The target was a bacterial lipid/polyisoprenoid-binding YceI-like domain-containing protein.

Target sequence: MKSFFLVSLFFSFVLGANYKINESKVTYYGNHYLHKWEGSSSNIKGGVSFNKFNGKYQCSLTIPLNTFSSGNANRDSNMLIYCKAFDFPAIQFQSTSISLNQKSIDIEGSIDFAGIRRPLKTTAIINELSDEYFSIEGQFEISLSEFEIKRPSLMFVKIEDNMQIQYLIKGVINE

Starting minibinder sequence: DEIKEKLLKILDEEYKKTTDPKMKEIIQNGKKALEEMDEKSEDKKKYIIKQVLQFLEYVYPKVFKKLQ

Predicted structure:
């Protein structure tokens, strides 16, 4: 009886929670031959919903491009131009699969950035997970050329095509 | 014209200070572009100046502030 009770509580704890994002940080790392920089946004909008009919979580996130700051206003303005922010002002993410493991979450979906949609796979480390709160962090890389973003240059040398992205995302129960 | 001569002087000074052969090559390419820019269209002149100024802003910010 006690073992059944613990297993039942565990399964109930894992299922059926909706969350809204209440704290976030996404950092990109740019590289040029002798110059490295980073920019971050703490303005992720969205949440995680649970579909009780299929038993699956869905995640939908939006990051306005104009919320990224690198500490240099000219660099931030140029980033908006190169990323075509006038036509595509935000990064969008939609999940297609979210799978919980003991210490991690496997996330698959699509990212819409600069008018191009690409698949994304990332594995997040679980810092905390309860029916009231979660905190996860992880990283992945993007290729600017896969989004058809022209790579800016400094002294006629282009920036590196691959960018590392780090994220920390926290949410609270929504209801 | 005035900005061209200032940038050339600065790049000459930084060339002498650096020991990195790849940095020396990058600086020399910038100097050559500045020296040849009078033969270019106005759009290309603006591009060349932008390339050098942004490099100074990000890599040599103290030198860049002297241009302000």
């Amino acid at each position: 009886m006690k073992s059944f009770f613990l297993v039942s509580l565990f399964f109930s704890f894992v299922l059926g929670a909706n969350y809204k994002i209440n704290e976030s940080k996404v950092t990109y790392y740019g590289n040029h031959y002798l110059h490295k920089w980073e920019g971050s946004s703490s303005n992720i909008k969205g949440g995680v919903s649970f579909n009780k009919f299929n038993g699956k979580y869905q995640c939908s996130l939006t990051i306005p491009l104009n919320t990224f700051s690198s500490g240099n206003a000219n660099r931030d303005s140029n980033m908006l131009i190169y990323c075509k922010a006038f036509d595509f002002p935000a990064i969008q993410f939609q999940s297609t699969s979210i799978s919980l493991n003991q210490k991690s979450i496997d996330i698959e979906g699509s990212i819409d950035f600069a008018g191009i949609r690409r698949p994304l796979k990332t594995t997040a480390i679980i810092n905390e997970l309860s029916d009231e709160y979660f905190s996860i962090e992880g990283q992945f890389e993007i290729s600017l050329s896969e989004f058809e973003i022209k790579r800016p240059s400094l002294m006629f040398v282009k920036i590196e095509d691959n960018m590392q992205i780090q994220y920390l995302i926290k949410g609270v129960i929504n209801e | 014209d005035e900005i061209k001569e200032k940038l050339l002087k600065i790049l000459d000074e930084e060339y002498k200070k650096t020991t990195d052969p790849k940095m020396k090559e990058i600086i020399q390419n910038g100097k050559k572009a500045l020296e040849e820019m009078d033969e270019k269209s106005e759009d290309k002149k603006k591009y060349i100046i932008k390339q050098v100024l942004q490099f100074l802003e990000y890599v040599y910010p103290k030198v860049f502030k002297k241009l302000q």

All structures and outcomes described here were computed, and none was tested by experiment.

## Candidate 1: position 20

The first change was D to F at position 20, in a binder loop where the aspartate hydrogen-bonded to target Y33. For this change, the model expected binding to hold, and the starting design remained the template. F20 found no steady partner, while binder Y58 gained contact with target N72. The hydrogen bond was apparently dispensable in this setting.

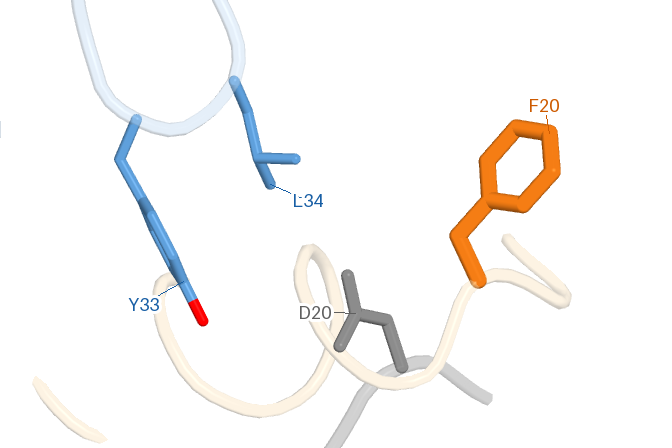
D to F at position 20 beside target Y33 and L34, with the old side chain gray, the new one orange and target residues blue. In every panel, a dashed line is a polar contact in that particular model; a bond that most other predictions lack is treated as absent in the text.

## Candidate 2: position 57

E to H at position 57 replaced a glutamate in the binder's third helix that hydrogen-bonded to target N72 and N74. Following this change, the modelled complex showed impaired binding. H57 could not be placed with confidence. A shorter, largely neutral ring was perhaps a poor substitute for a flexible carboxylate accepting hydrogen bonds from asparagine amides.

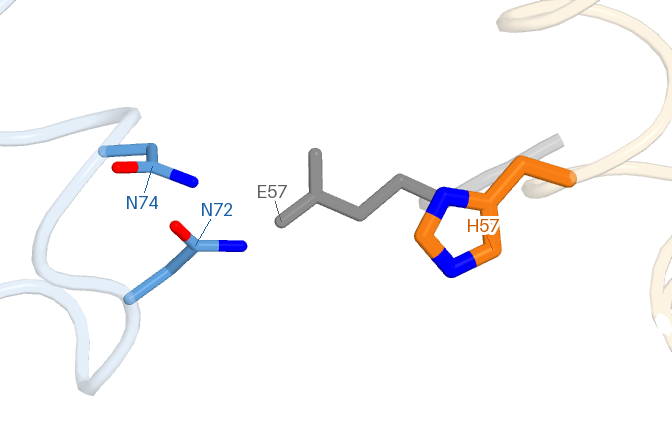
E to H at position 57, with target N72 and N74.

## Candidate 3: position 52

V to I at position 52 enlarged a third-helix side chain that lay against target M155. By prediction, this probably made no difference to binding, and the template was kept. I52 still touched M155, suggesting room for an extra carbon but no reward for it. Around target N72, binder Y58 gained a contact and E57 lost its hydrogen bond.

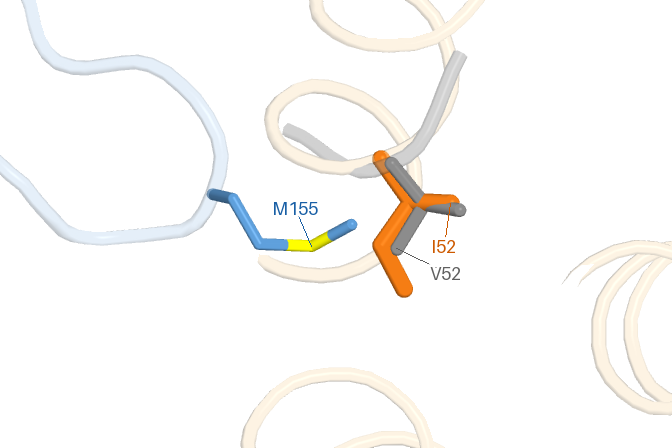
V to I at position 52, with target M155.

## Candidate 4: position 51

Q to Y at position 51 altered a third-helix residue facing a target loop. The glutamine hydrogen-bonded to the backbone of target S153, M155 and F156 and to the S153 side chain, and rested against S153 and F156. The change was expected to weaken binding greatly, and no reliable pose emerged. A glutamine amide both donates and accepts hydrogen bonds, in a geometry that tyrosine probably could not reproduce.

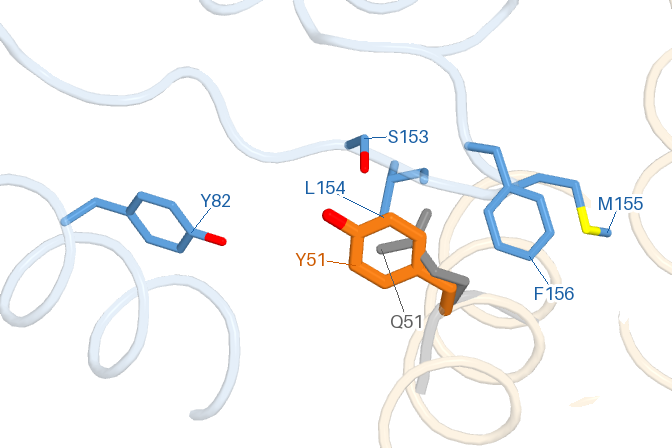
Q to Y at position 51, laid onto the template's pose, with target Y82 and S153 through F156.

## Candidate 5: position 54

Q to E at position 54 put a charge on a third-helix residue that only grazed target N78, S153 and L154. For this change, the model expected binding to rise, and the candidate became the template. E54 hydrogen-bonded to target N74 and N78, while binder Y58 gained contact with target N72 and a hydrogen bond to N74. The carboxylate, a stronger acceptor than the amide, probably suited this asparagine-rich patch.

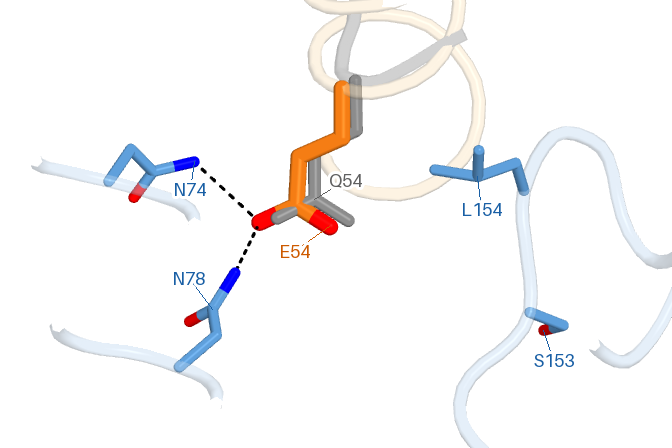
Q to E at position 54, with target N74, N78, S153 and L154.

## Candidate 6: position 30

G to A at position 30 added a methyl group in the binder's second helix, where the glycine lightly touched target M155 and F156. Following this change, the modelled complex showed severely impaired binding. Its pose was uncertain. Although alanine usually favors helices, the glycine may have left space that the target loop needed for its close approach.

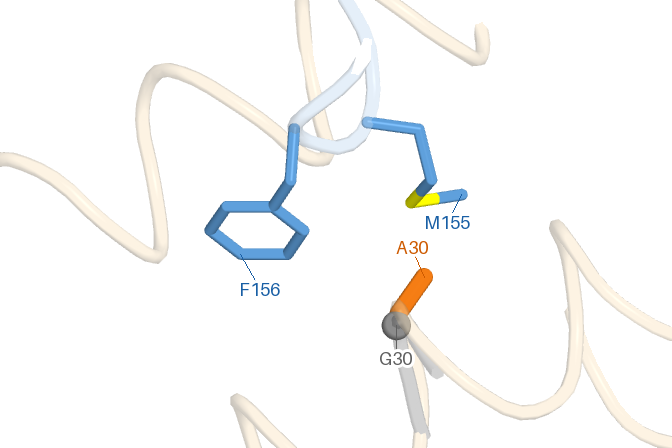
G to A at position 30, laid onto the template's pose, with target M155 and F156.

## Candidate 7: position 26

I to L at position 26 moved the branch point of a second-helix side chain that touched target Y33, L34, M155 and V157. The model indicated that this probably impaired binding. L26 kept the other partners but lost V157. Binder Q51 also lost a backbone-to-backbone hydrogen bond with target M155, and E54 its bonds to target N74 and N78. Shape seemed to matter here as well as hydrophobicity.

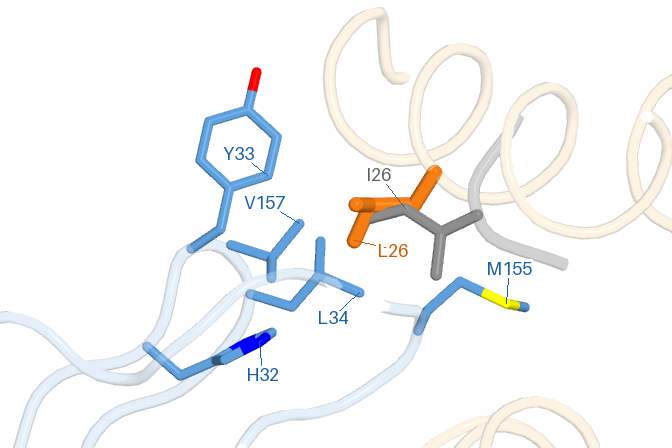
I to L at position 26, with target H32, Y33, L34, M155 and V157.

## Candidate 8: position 51

Q to F at position 51 substituted a nonpolar ring for the glutamine that hydrogen-bonded to target S153, M155 and F156. This was expected to weaken binding sharply. As with tyrosine, the model found no dependable arrangement. Phenylalanine offered no side-chain hydrogen bonds and would probably have left the loop's polar groups without partners.

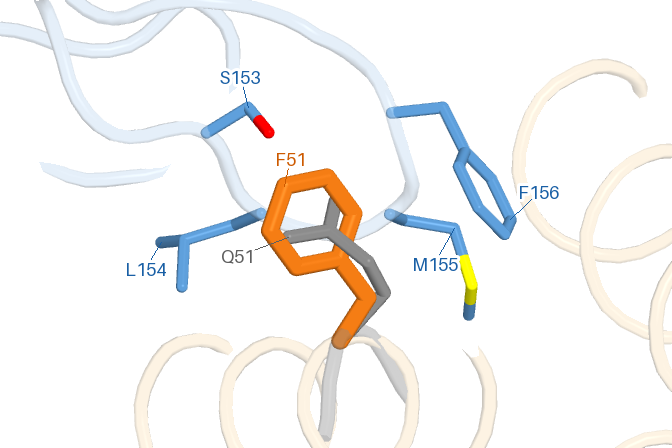
Q to F at position 51, laid onto the template's pose, with target S153 through F156.

## Candidate 9: position 51

Q to R at position 51 offered a long, charged side chain in place of the amide bonded to the same target loop. For this change, the model expected binding to fall steeply. The pose again remained unresolved. Polarity alone seemed insufficient, perhaps because arginine reaches farther than glutamine and its side chain donates hydrogen bonds without accepting them.

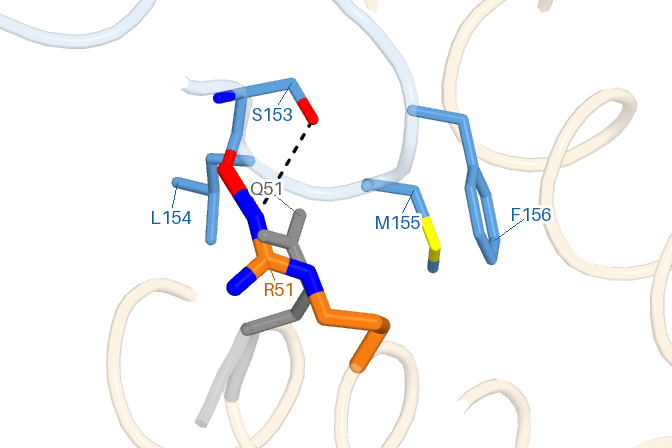
Q to R at position 51, with target S153 through F156.

## Candidate 10: position 23

M to R at position 23 replaced a second-helix methionine that rested on target L34. Following this change, the modelled complex showed greatly improved binding, and the candidate became the template, carrying E54 forward with R23. The arginine still lay against L34. Binder D20 now both packed against and hydrogen-bonded to target Y33, while I26 lost contact with target M155. Arginine may have covered L34 with its hydrocarbon stem while presenting its charge to water, but the contacts did not explain so large a gain.

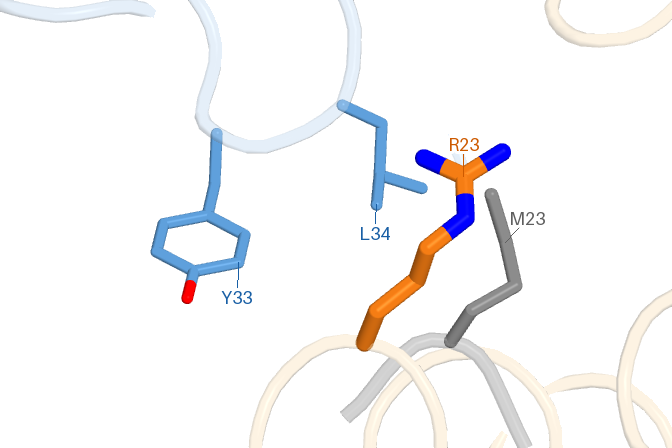
M to R at position 23, with target Y33 and L34.

## Candidate 11: position 23

R to L at position 23 exchanged the arginine on target L34 for a shorter, branched hydrophobe. By prediction, this probably impaired binding severely. L23 still touched L34, and binder I26, Y58 and V59 gained contacts, but D20 stopped packing against target Y33 and Y58 lost a hydrogen bond to target N78. Since methionine, arginine and leucine all reached L34, arginine's advantage may have come from its length or charge.

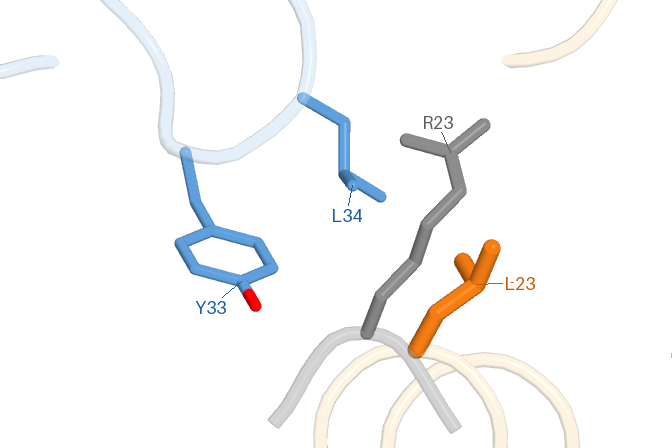
R to L at position 23, with target Y33 and L34.

## Candidate 12: position 57

E to Q at position 57 removed the charge, but kept the size, of the residue hydrogen-bonded to target N72 and N74. The change was expected to weaken binding. Q57 touched N74 and hydrogen-bonded to it, but no longer bonded to N72, and binder E54 lost its own bond to N74. Together with the histidine result, this suggested a preference for the carboxylate itself.

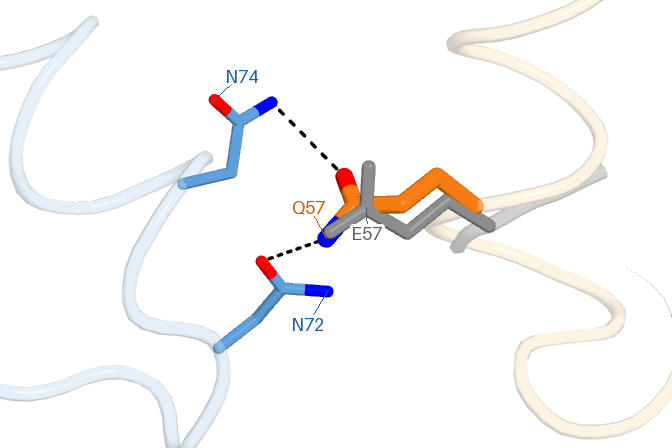
E to Q at position 57, with target N72 and N74.

## Candidate 13: position 55

F to L at position 55 reduced a third-helix side chain that lay against target L34 and M155. For this change, the model expected binding to fall considerably. L55 retained those partners, though binder Y47 lost its hydrogen bond to target S153. The broad ring may have filled the space more fully, a difference that the contacts alone did not reveal.

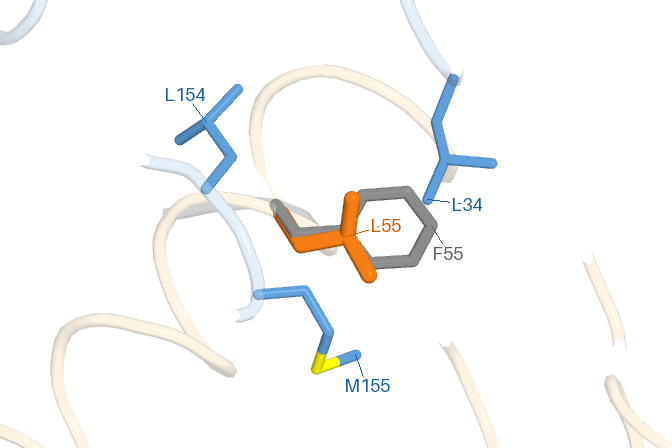
F to L at position 55, with target L34, L154 and M155.

## Candidate 14: position 51

Q to G at position 51 removed the side chain that hydrogen-bonded to target S153, M155 and F156. Following this change, the modelled complex showed heavily impaired binding. No trustworthy pose was obtained. Crowding could not account for a loss with glycine, so the likeliest common cause at this position was the missing amide, although glycine may also have loosened the helix.

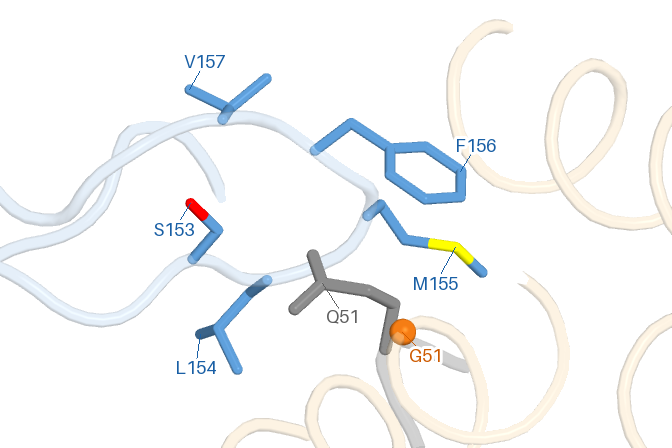
Q to G at position 51, with target S153 through V157.

## Candidate 15: position 11

L to N at position 11 made a residue of the binder's first helix polar, where the leucine had packed against target M155. The model indicated that this probably impaired binding greatly. N11 only brushed M155, although binder I26 regained contact with it. The methionine appeared to need nonpolar surroundings, and asparagine may also have disturbed the binder's own core.

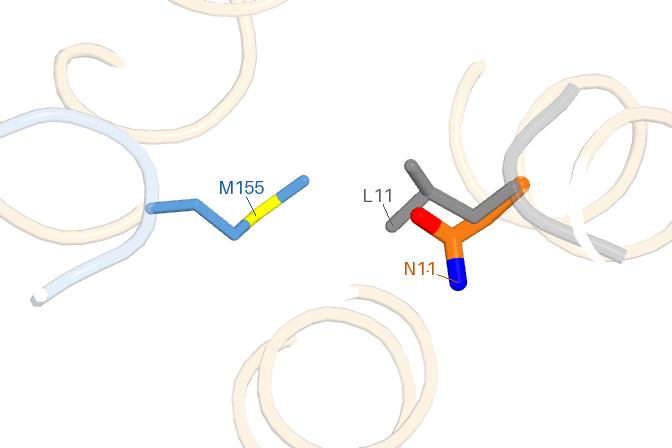
L to N at position 11, with target M155.

## Candidate 16: position 57

E to R at position 57 reversed the charge of the residue hydrogen-bonded to target N72 and N74. This was expected to weaken binding. R57 lay against N74 without hydrogen-bonding to either asparagine. Binder I26, F55 and Y58 gained contacts, but D20 lost its hold on target Y33 and Y47 its bond to target S153. Like histidine and glutamine, arginine apparently could not match glutamate as an acceptor.

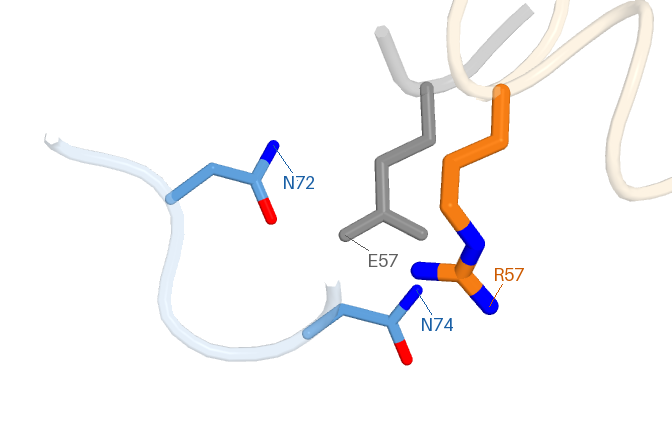
E to R at position 57, with target N72 and N74.

## The resulting design

The best design was candidate 10, combining Q to E at position 54 with M to R at position 23. Its interface was modelled with confidence, and its predicted binding was far better than that of the starting design.

Final sequence: DEIKEKLLKILDEEYKKTTDPKRKEIIQNGKKALEEMDEKSEDKKKYIIKQVLEFLEYVYPKVFKKLQ

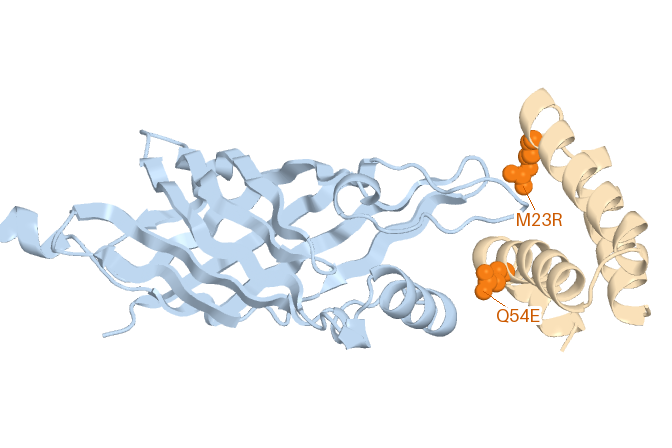
The final complex, with the target pale blue, the binder pale orange and the side chains that differ from the start as orange spheres.

## What the predictions favored

At the target loop from S153 to V157, the predictions favored glutamine at binder position 51 to pair with the backbone, and glycine at position 30, probably for clearance. Nonpolar binder residues surrounded the loop: L11, F55 and either V or I at position 52 met target M155, while I26 reached target V157. Binder A33, Y47 and I48 lay against target F156 but were never varied.

At target N72, N74 and N78, the model preferred glutamates at binder positions 54 and 57, accompanied by the untested Y58. At target L34, it preferred arginine at binder position 23, for reasons that remained unclear.

The changes to avoid, by these predictions, were aromatic, basic or absent side chains at position 51, added bulk at 30, a polar residue at 11, loss of the carboxylate at 57, and leucine at 23, 26 or 55, even where it kept most of the original contacts.